Scientist: The target is the Type I restriction enzyme HsdR N-terminal domain-containing protein from Flavobacteriia bacterium.

Target sequence: MFHKLSFPATELKLQKKEAKIQVFCLIRKKWLNLTPEEWVRQHVIAYLIRSQQIPASRIAVEKSFHYHDRKKRWDIVSYDGHGQPEILVECKAPEVPVTEETLHQISAYQHVVKARKLILTNGIDCLSFDGIRWHRGIESI

Starting minibinder: QRSERERERYRELFQEFIQRYLFYFNQYERRRGGRDSEETERALERFTDQLIEAYEEFARRYRR

Folding the sequences together gives this model.
């Protein structure tokens, strides 16, 4: 099954290792196995850097924040020029549906992280939450 | 300018190669530990080699 991602196509750096393909992550500066979710994650990272013109130095990957008695790890976090979290992204593989139930779960973290925008995407569907309403499409980022 | 236009076409064509790899990768993961796991693994390896060769050929064409 082929998925057409809603994010602009990007050039990935690939290599073969032990009969599998790996992709290089510019933010983590290491090779990772190419999985459906990693494929989506790398496209989102590229979109933030190239289309939103966010410097790579303001992006973190797999960043955790505390919420009550547990942690929530976000796939991608961007920071503003003052070092505060600005955009938080949860990535899913393309075959994983984006649902309202997942949206409600993610919105519960808004108050703890104080980010300006939360994003949930499987690479095909993209939803953002600005603290008040959810919006659709990658242009809402 | 010709290089950037060709690179953009290359990026889109290469998305198809990646998706073919991911399709077989998912099939391999679903069959893991089954009767045909060795046969599936060998098929994935052959397809992986074909995709990397194609990737390297396109990269040589547009990275030089």

Colleague: All structures and binding outcomes here are computed predictions, not measurements.

Scientist: The first trial makes Q15H and Q19Y in the binder. What happens to binding?

Colleague: Decline, in the prediction. In the starting design's first helix, Q15 hydrogen-bonds to target W39 and H43, and Q19 to the backbone of target H3. Rings may not reproduce those bonds, but the variant cannot be placed reliably, and neither change is isolated. The starting design remains our reference.

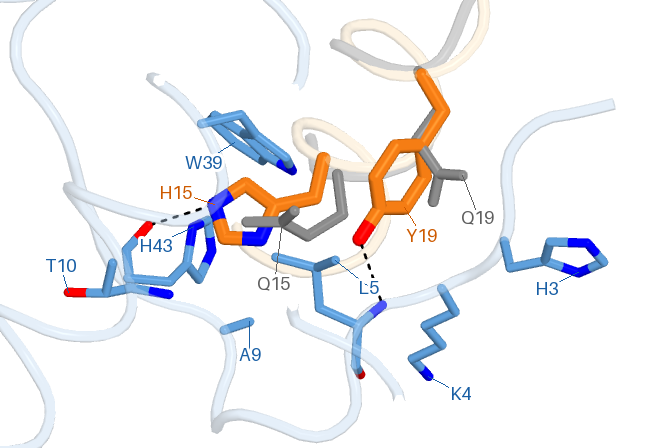
Q15H and Q19Y near target H3, W39 and H43, with old side chains gray, new ones orange and target residues blue. Here and below, any dashes link polar atoms that lie close in one sampled model; the description keeps to bonds found in a majority of the models.

Scientist: Would L22E with R63H compromise the binder's hold?

Colleague: Yes, the predicted loss is large, with no dependable binding arrangement. Binder L22 nestles against target L34, T35, P36 and W39, while binder R63 has no stable contact. The likelier cause is putting a charge against that largely nonpolar patch.

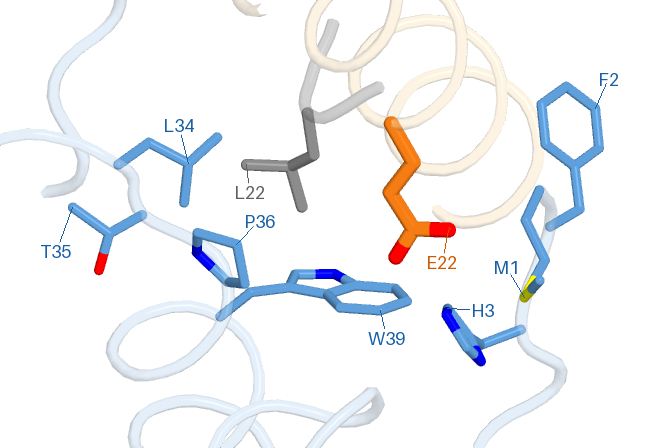
L22E, laid onto the earlier design's pose, beside target L34, T35, P36 and W39.

Scientist: Does Q19F alone impair binding?

Colleague: Yes, modelled binding is impaired. Phenylalanine keeps the contacts with target F2, H3 and W39 and adds K4, but cannot hydrogen-bond to the H3 backbone. That bond seems worth more than extra packing.

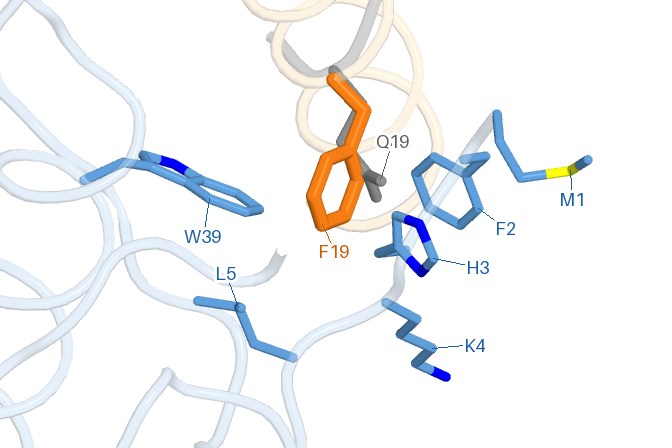
Q19F among target F2, H3, K4 and W39.

Scientist: Before I order E12I, Q19F and L22F together, do they hurt binding?

Colleague: Yes, predicted binding suffers. Binder I12 only grazes target F2, and binder F22 covers the same patch as the leucine. The hydrogen bond to target H3 goes again, as does binder Q15's bond to target H43. Q19F is a suspect, since it hurts alone.

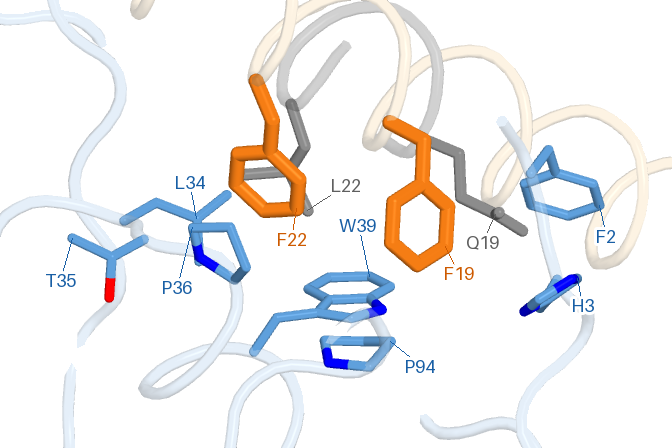
L22F and Q19F with target F2, H3, L34, W39 and P94.

Scientist: Say we make only L22F. Gain, loss or no real change?

Colleague: A predicted gain, and this becomes the reference. The ring meets the same target residues, L34, T35, P36 and W39, and its broader face plausibly fits the proline and tryptophan better. Nearby, binder Q15 gains packing against target W39 and binder I18 against target L34, though binder F14 and L51 lose some packing.

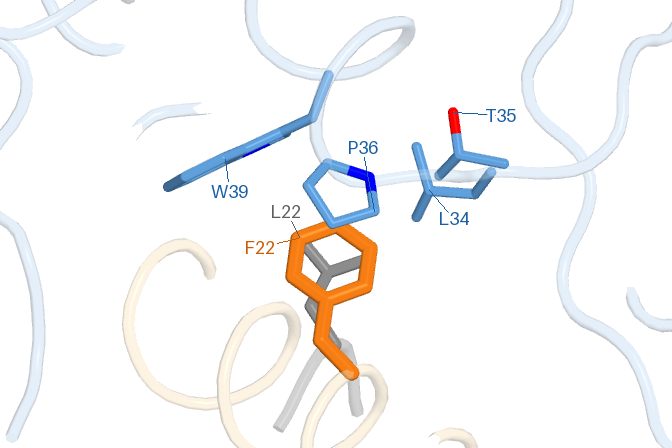
L22F against target L34, T35, P36 and W39.

Scientist: How would you sum up E16D with D49N?

Colleague: A computed decline. Binder position 16 only brushes target F2 either way. In the second helix, D49's salt bridge to target K16 becomes a neutral hydrogen bond, suggesting that the lysine prefers a charged partner there.

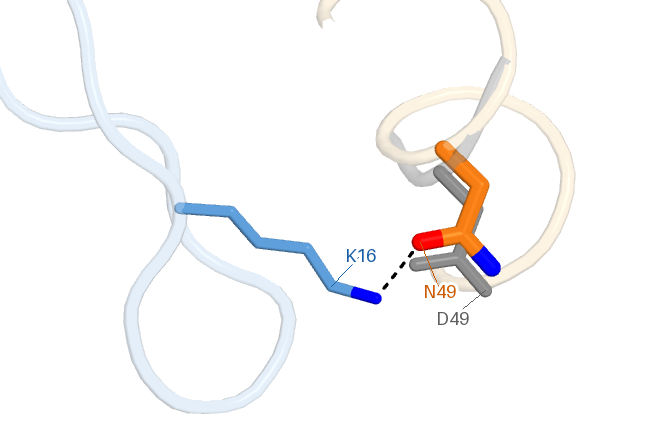
D49N beside target K16.

Scientist: Would Q15E with L51Y loosen the hold?

Colleague: Unlikely; the predicted hold stays about the same. Binder E15 keeps the hydrogen bond to target H43 and adds one to the T10 backbone, while binder Y51 reaches target I21. The added contacts bring no clear benefit, so the reference stands.

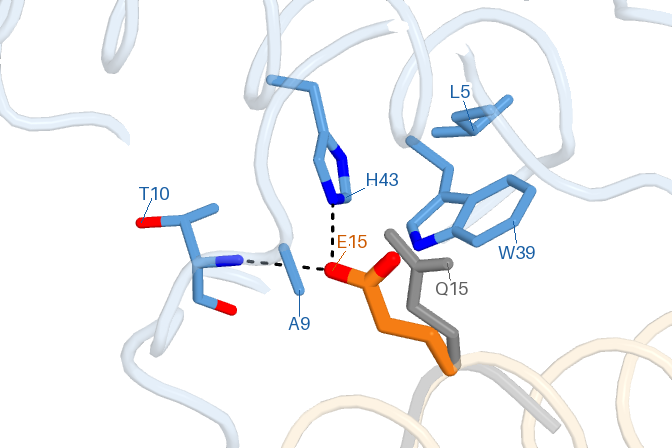
Q15E near target A9, T10, W39 and H43.

Scientist: Do R20L, Y21K and R63K impair binding?

Colleague: Yes, severely in the prediction, which finds no convincing placement. In the reference, R20 rests on target F2, while Y21 lies against target K20, I21 and L34 and bonds to the I21 backbone. Trading that ring for a positive charge near target K20 could be costly, though the changes aren't separated.

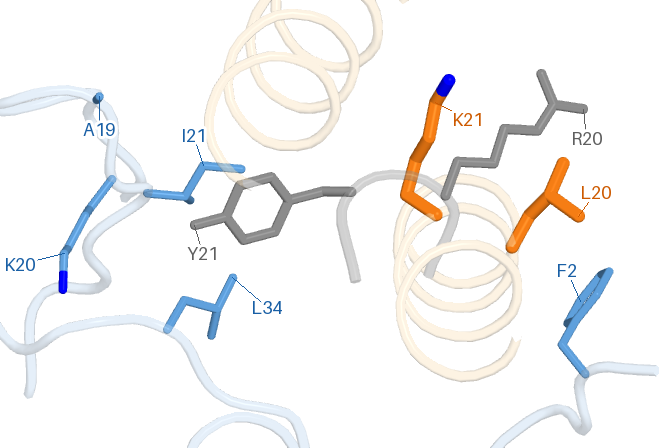
Y21K and R20L with target F2, K20, I21 and L34.

Scientist: Before E16M and A59S go on the order sheet, do they hurt?

Colleague: No, they are predicted to help, and both join the reference. Methionine settles against target F2, which glutamate hardly reaches; a flexible nonpolar chain should suit that ring. Binder S59 makes no lasting contact, but nearby Y55 gains packing with target K13 and moves its backbone bond from target L12 to L14. Either change could contribute.

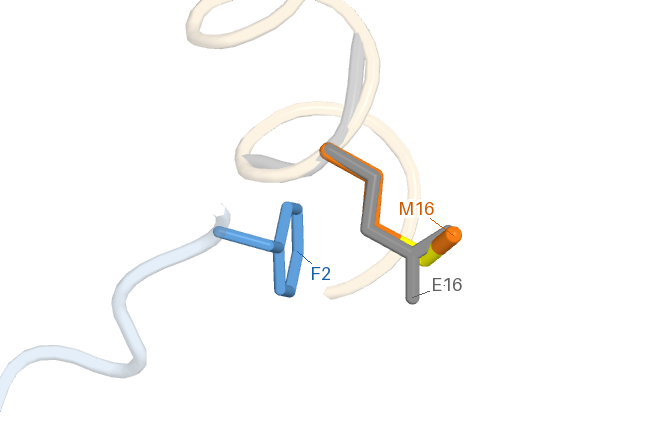
E16M beside target F2.

Scientist: Suppose we introduce Y21E. Gain, loss or neither?

Colleague: A large predicted loss, leaving the binder's position uncertain. Tyrosine both covers target K20 and I21 and bonds to the I21 backbone, and glutamate probably cannot do both. The lysine variant also fares badly, which points to the missing tyrosine more than the sign of the charge.

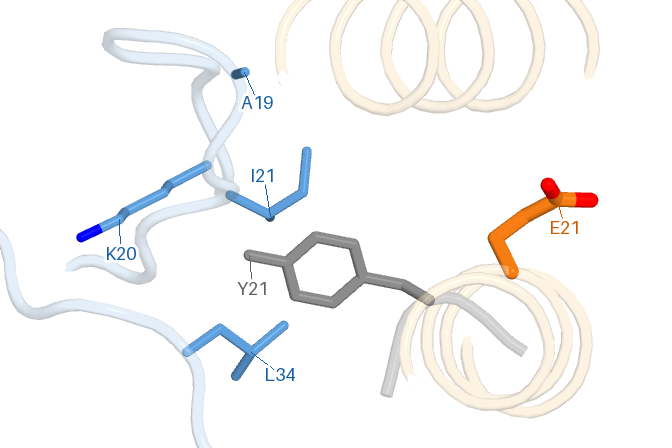
Y21E, laid onto the earlier design's pose, near target K20, I21 and L34.

Scientist: What is the short verdict on R7K with F22Y?

Colleague: A steep predicted decline, without a trustworthy structure. In the reference, R7 forms a salt bridge with target E11, and F22 occupies the patch around target P36 and W39. Burying a hydroxyl there may be expensive, but a disturbed salt bridge could also matter.

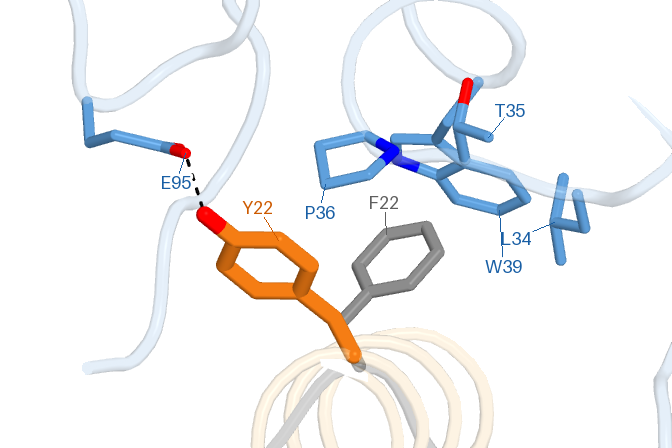
F22Y with target L34, P36, W39 and E95.

Scientist: Would R35A, E45S and T48S compromise the hold?

Colleague: Unlikely; it is expected to tighten, and this becomes the reference. Where binder E45 only skims the surface, S45 hydrogen-bonds to target K16. Binder S48 keeps threonine's contact with target I21, adds K16 and bonds to the A19 backbone. Small polar side chains may let the second helix sit closer. Binder A35, in a loop, makes no steady contact, though no change can be credited alone.

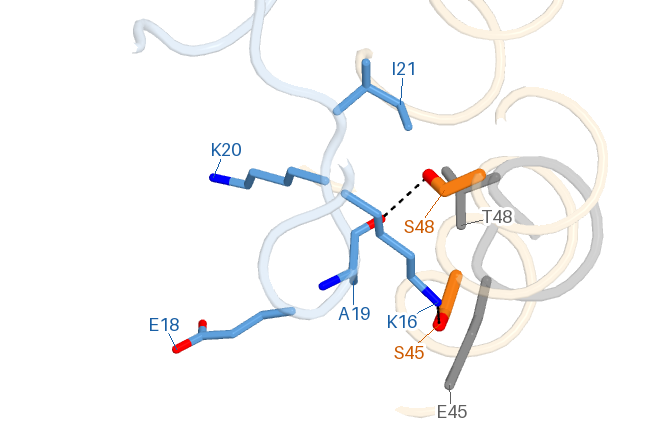
T48S and E45S near target K16, A19 and I21.

Scientist: Does F25L with R63F weaken binding?

Colleague: No, computed binding is left about level. Binder L25 keeps contact with target K20 but loses T35. Near the binder's end, F63 gives up arginine's salt bridge to target E11 and lies along A9, T10 and E11. Neither change is kept.

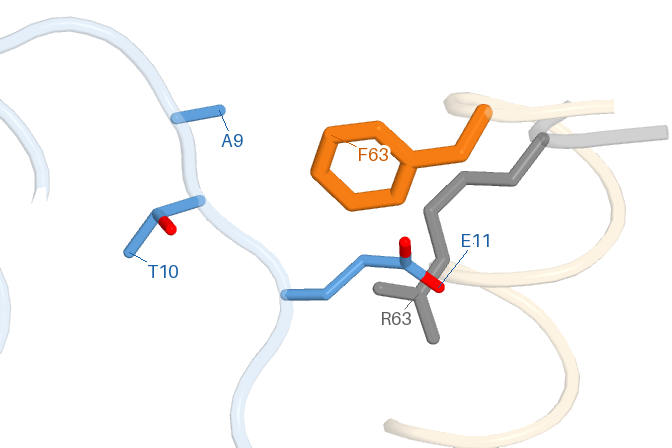
R63F by target A9, T10 and E11, with the old binder laid onto the new pose.

Scientist: And if I order R63F alone, does that hurt?

Colleague: No, it is essentially neutral in the prediction, so the reference stays. The wider packing perhaps offsets the lost salt bridge. Comparison with the previous trial suggests that F25L costs little too.

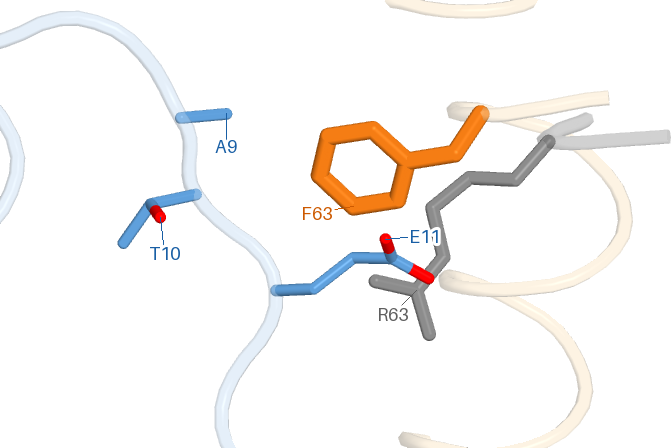
R63F with target A9, T10 and E11, the old binder overlaid on the new pose.

Scientist: Say we build in Q19S and Y28F. Which way does binding go?

Colleague: Toward a large predicted loss. Binder F28 still meets target K20, as the tyrosine does. Binder S19 keeps only target F2, losing W39 and H3 along with the backbone bond. Serine is probably too short to stand in for glutamine.

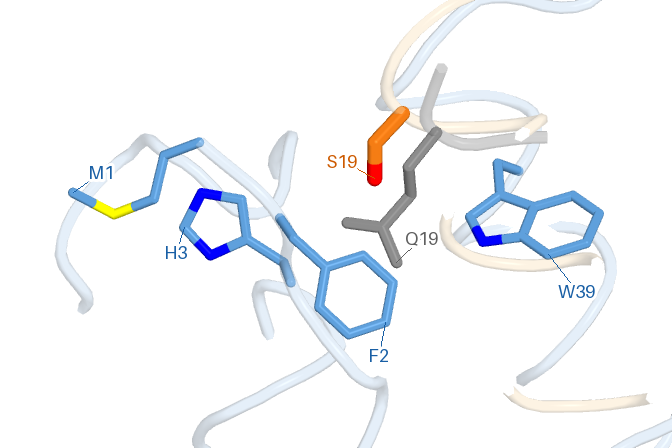
Q19S near target F2, H3 and W39.

Scientist: What is the effect of R11S, I18V and F25L?

Colleague: None to speak of in the prediction, and they aren't kept. Binder S11 largely lets go of target A9 and T10, binder V18 still touches target W39, and binder L25 loses target T35. Binder Q15 also loses its hydrogen bonds. New contacts, including a salt bridge from binder E8 to target K4, may compensate.

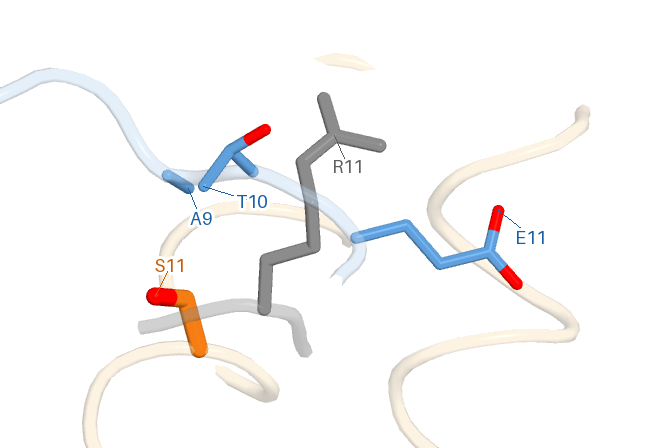
R11S beside target A9, T10 and E11.

Scientist: Would I18V with N26R weaken the grip?

Colleague: Yes, the modelled grip weakens. Binder R26 gains a salt bridge to target E95 where asparagine has no regular partner, and binder V18 stays on target W39. However, binder Q15 loses bonds to target T10 and W39, and binder Y55 its bond to target L14. The previous trial tolerates I18V and similar Q15 losses, so the contacts don't settle the cause.

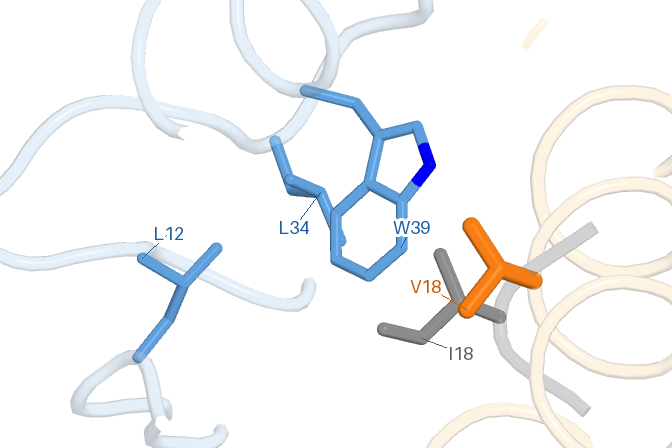
I18V among target L12, L34 and W39.

Scientist: Does Q19L with Y21A impair binding?

Colleague: Yes, predicted binding falls sharply, and no reliable complex emerges. Leucine cannot make glutamine's bond to the target H3 backbone. Alanine lacks both the ring that covers target I21 and L34 and the hydroxyl to bond with the I21 backbone. Both positions are sensitive to single changes, so both probably contribute.

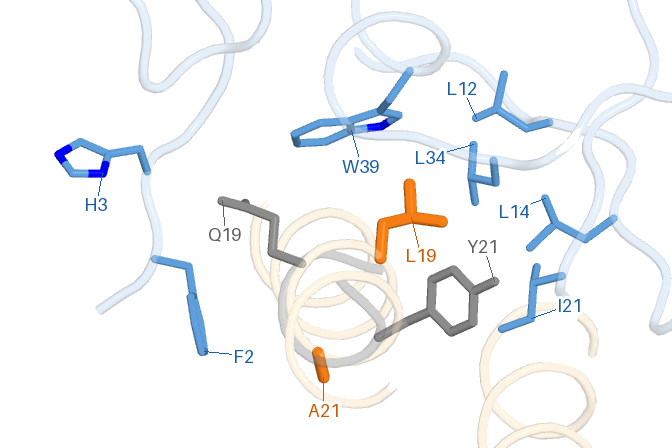
Q19L and Y21A with target F2, H3, I21, L34 and W39.

Scientist: Before I order R11S, S37H and R63F, do they hurt binding?

Colleague: Yes, predicted binding suffers. Binder S11 loses target A9 and T10, binder F63 again trades its salt bridge for packing, and binder position 37 has no stable contact either way. R11S and R63F each appear in neutral trials, so removing both arginines from this stretch of the interface may be the problem, though S37H cannot be excluded.

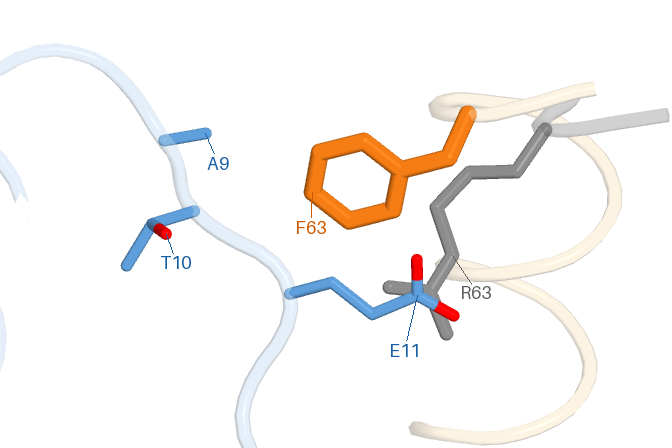
R63F near target A9, T10 and E11, with the old binder laid onto the new pose.

Scientist: Which design comes out best overall?

Colleague: The reference carrying E16M, L22F, R35A, E45S, T48S and A59S. It is predicted to bind far better than the starting design, with a confidently modelled interface.

Final sequence: QRSERERERYRELFQMFIQRYFFYFNQYERRRGGADSEETERALSRFSDQLIEAYEEFSRRYRR

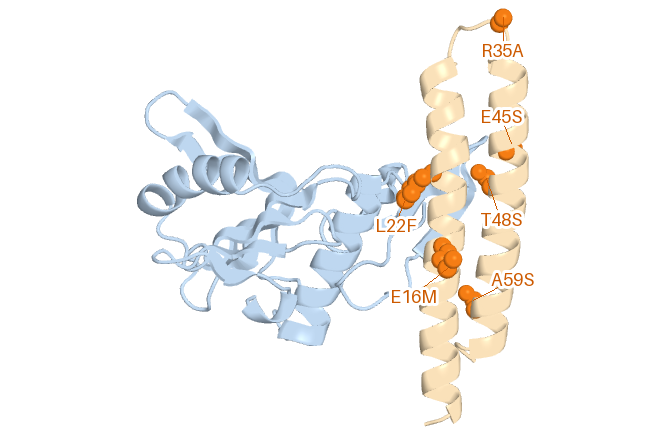
The whole final complex, with the target pale blue, the binder pale orange and the side chains that differ from the start as orange spheres.

Scientist: So what does this target want from a binder?

Colleague: On the binder's first helix, the predictions favor glutamine at 19 to reach the target H3 backbone, tyrosine at 21 to cover and hydrogen-bond to target I21, and phenylalanine at 22 against target L34, P36 and W39. Glutamine or glutamate at 15 appears to suit target H43, and methionine at 16 appears to suit target F2.

On the second helix, they favor serines at 45 and 48 near target K16 and A19, and a negative charge at 49 for target K16, though that evidence comes from combined changes. Binder positions 25 and 63 look more forgiving.

They argue against rings or a short side chain at binder position 19, a charge or alanine at 21, and probably a charge or hydroxyl at 22. Removing both binder R11 and R63 also looks risky. Extra contacts alone are a poor guide, especially when they cost binder Q19 its hydrogen bond to the target backbone.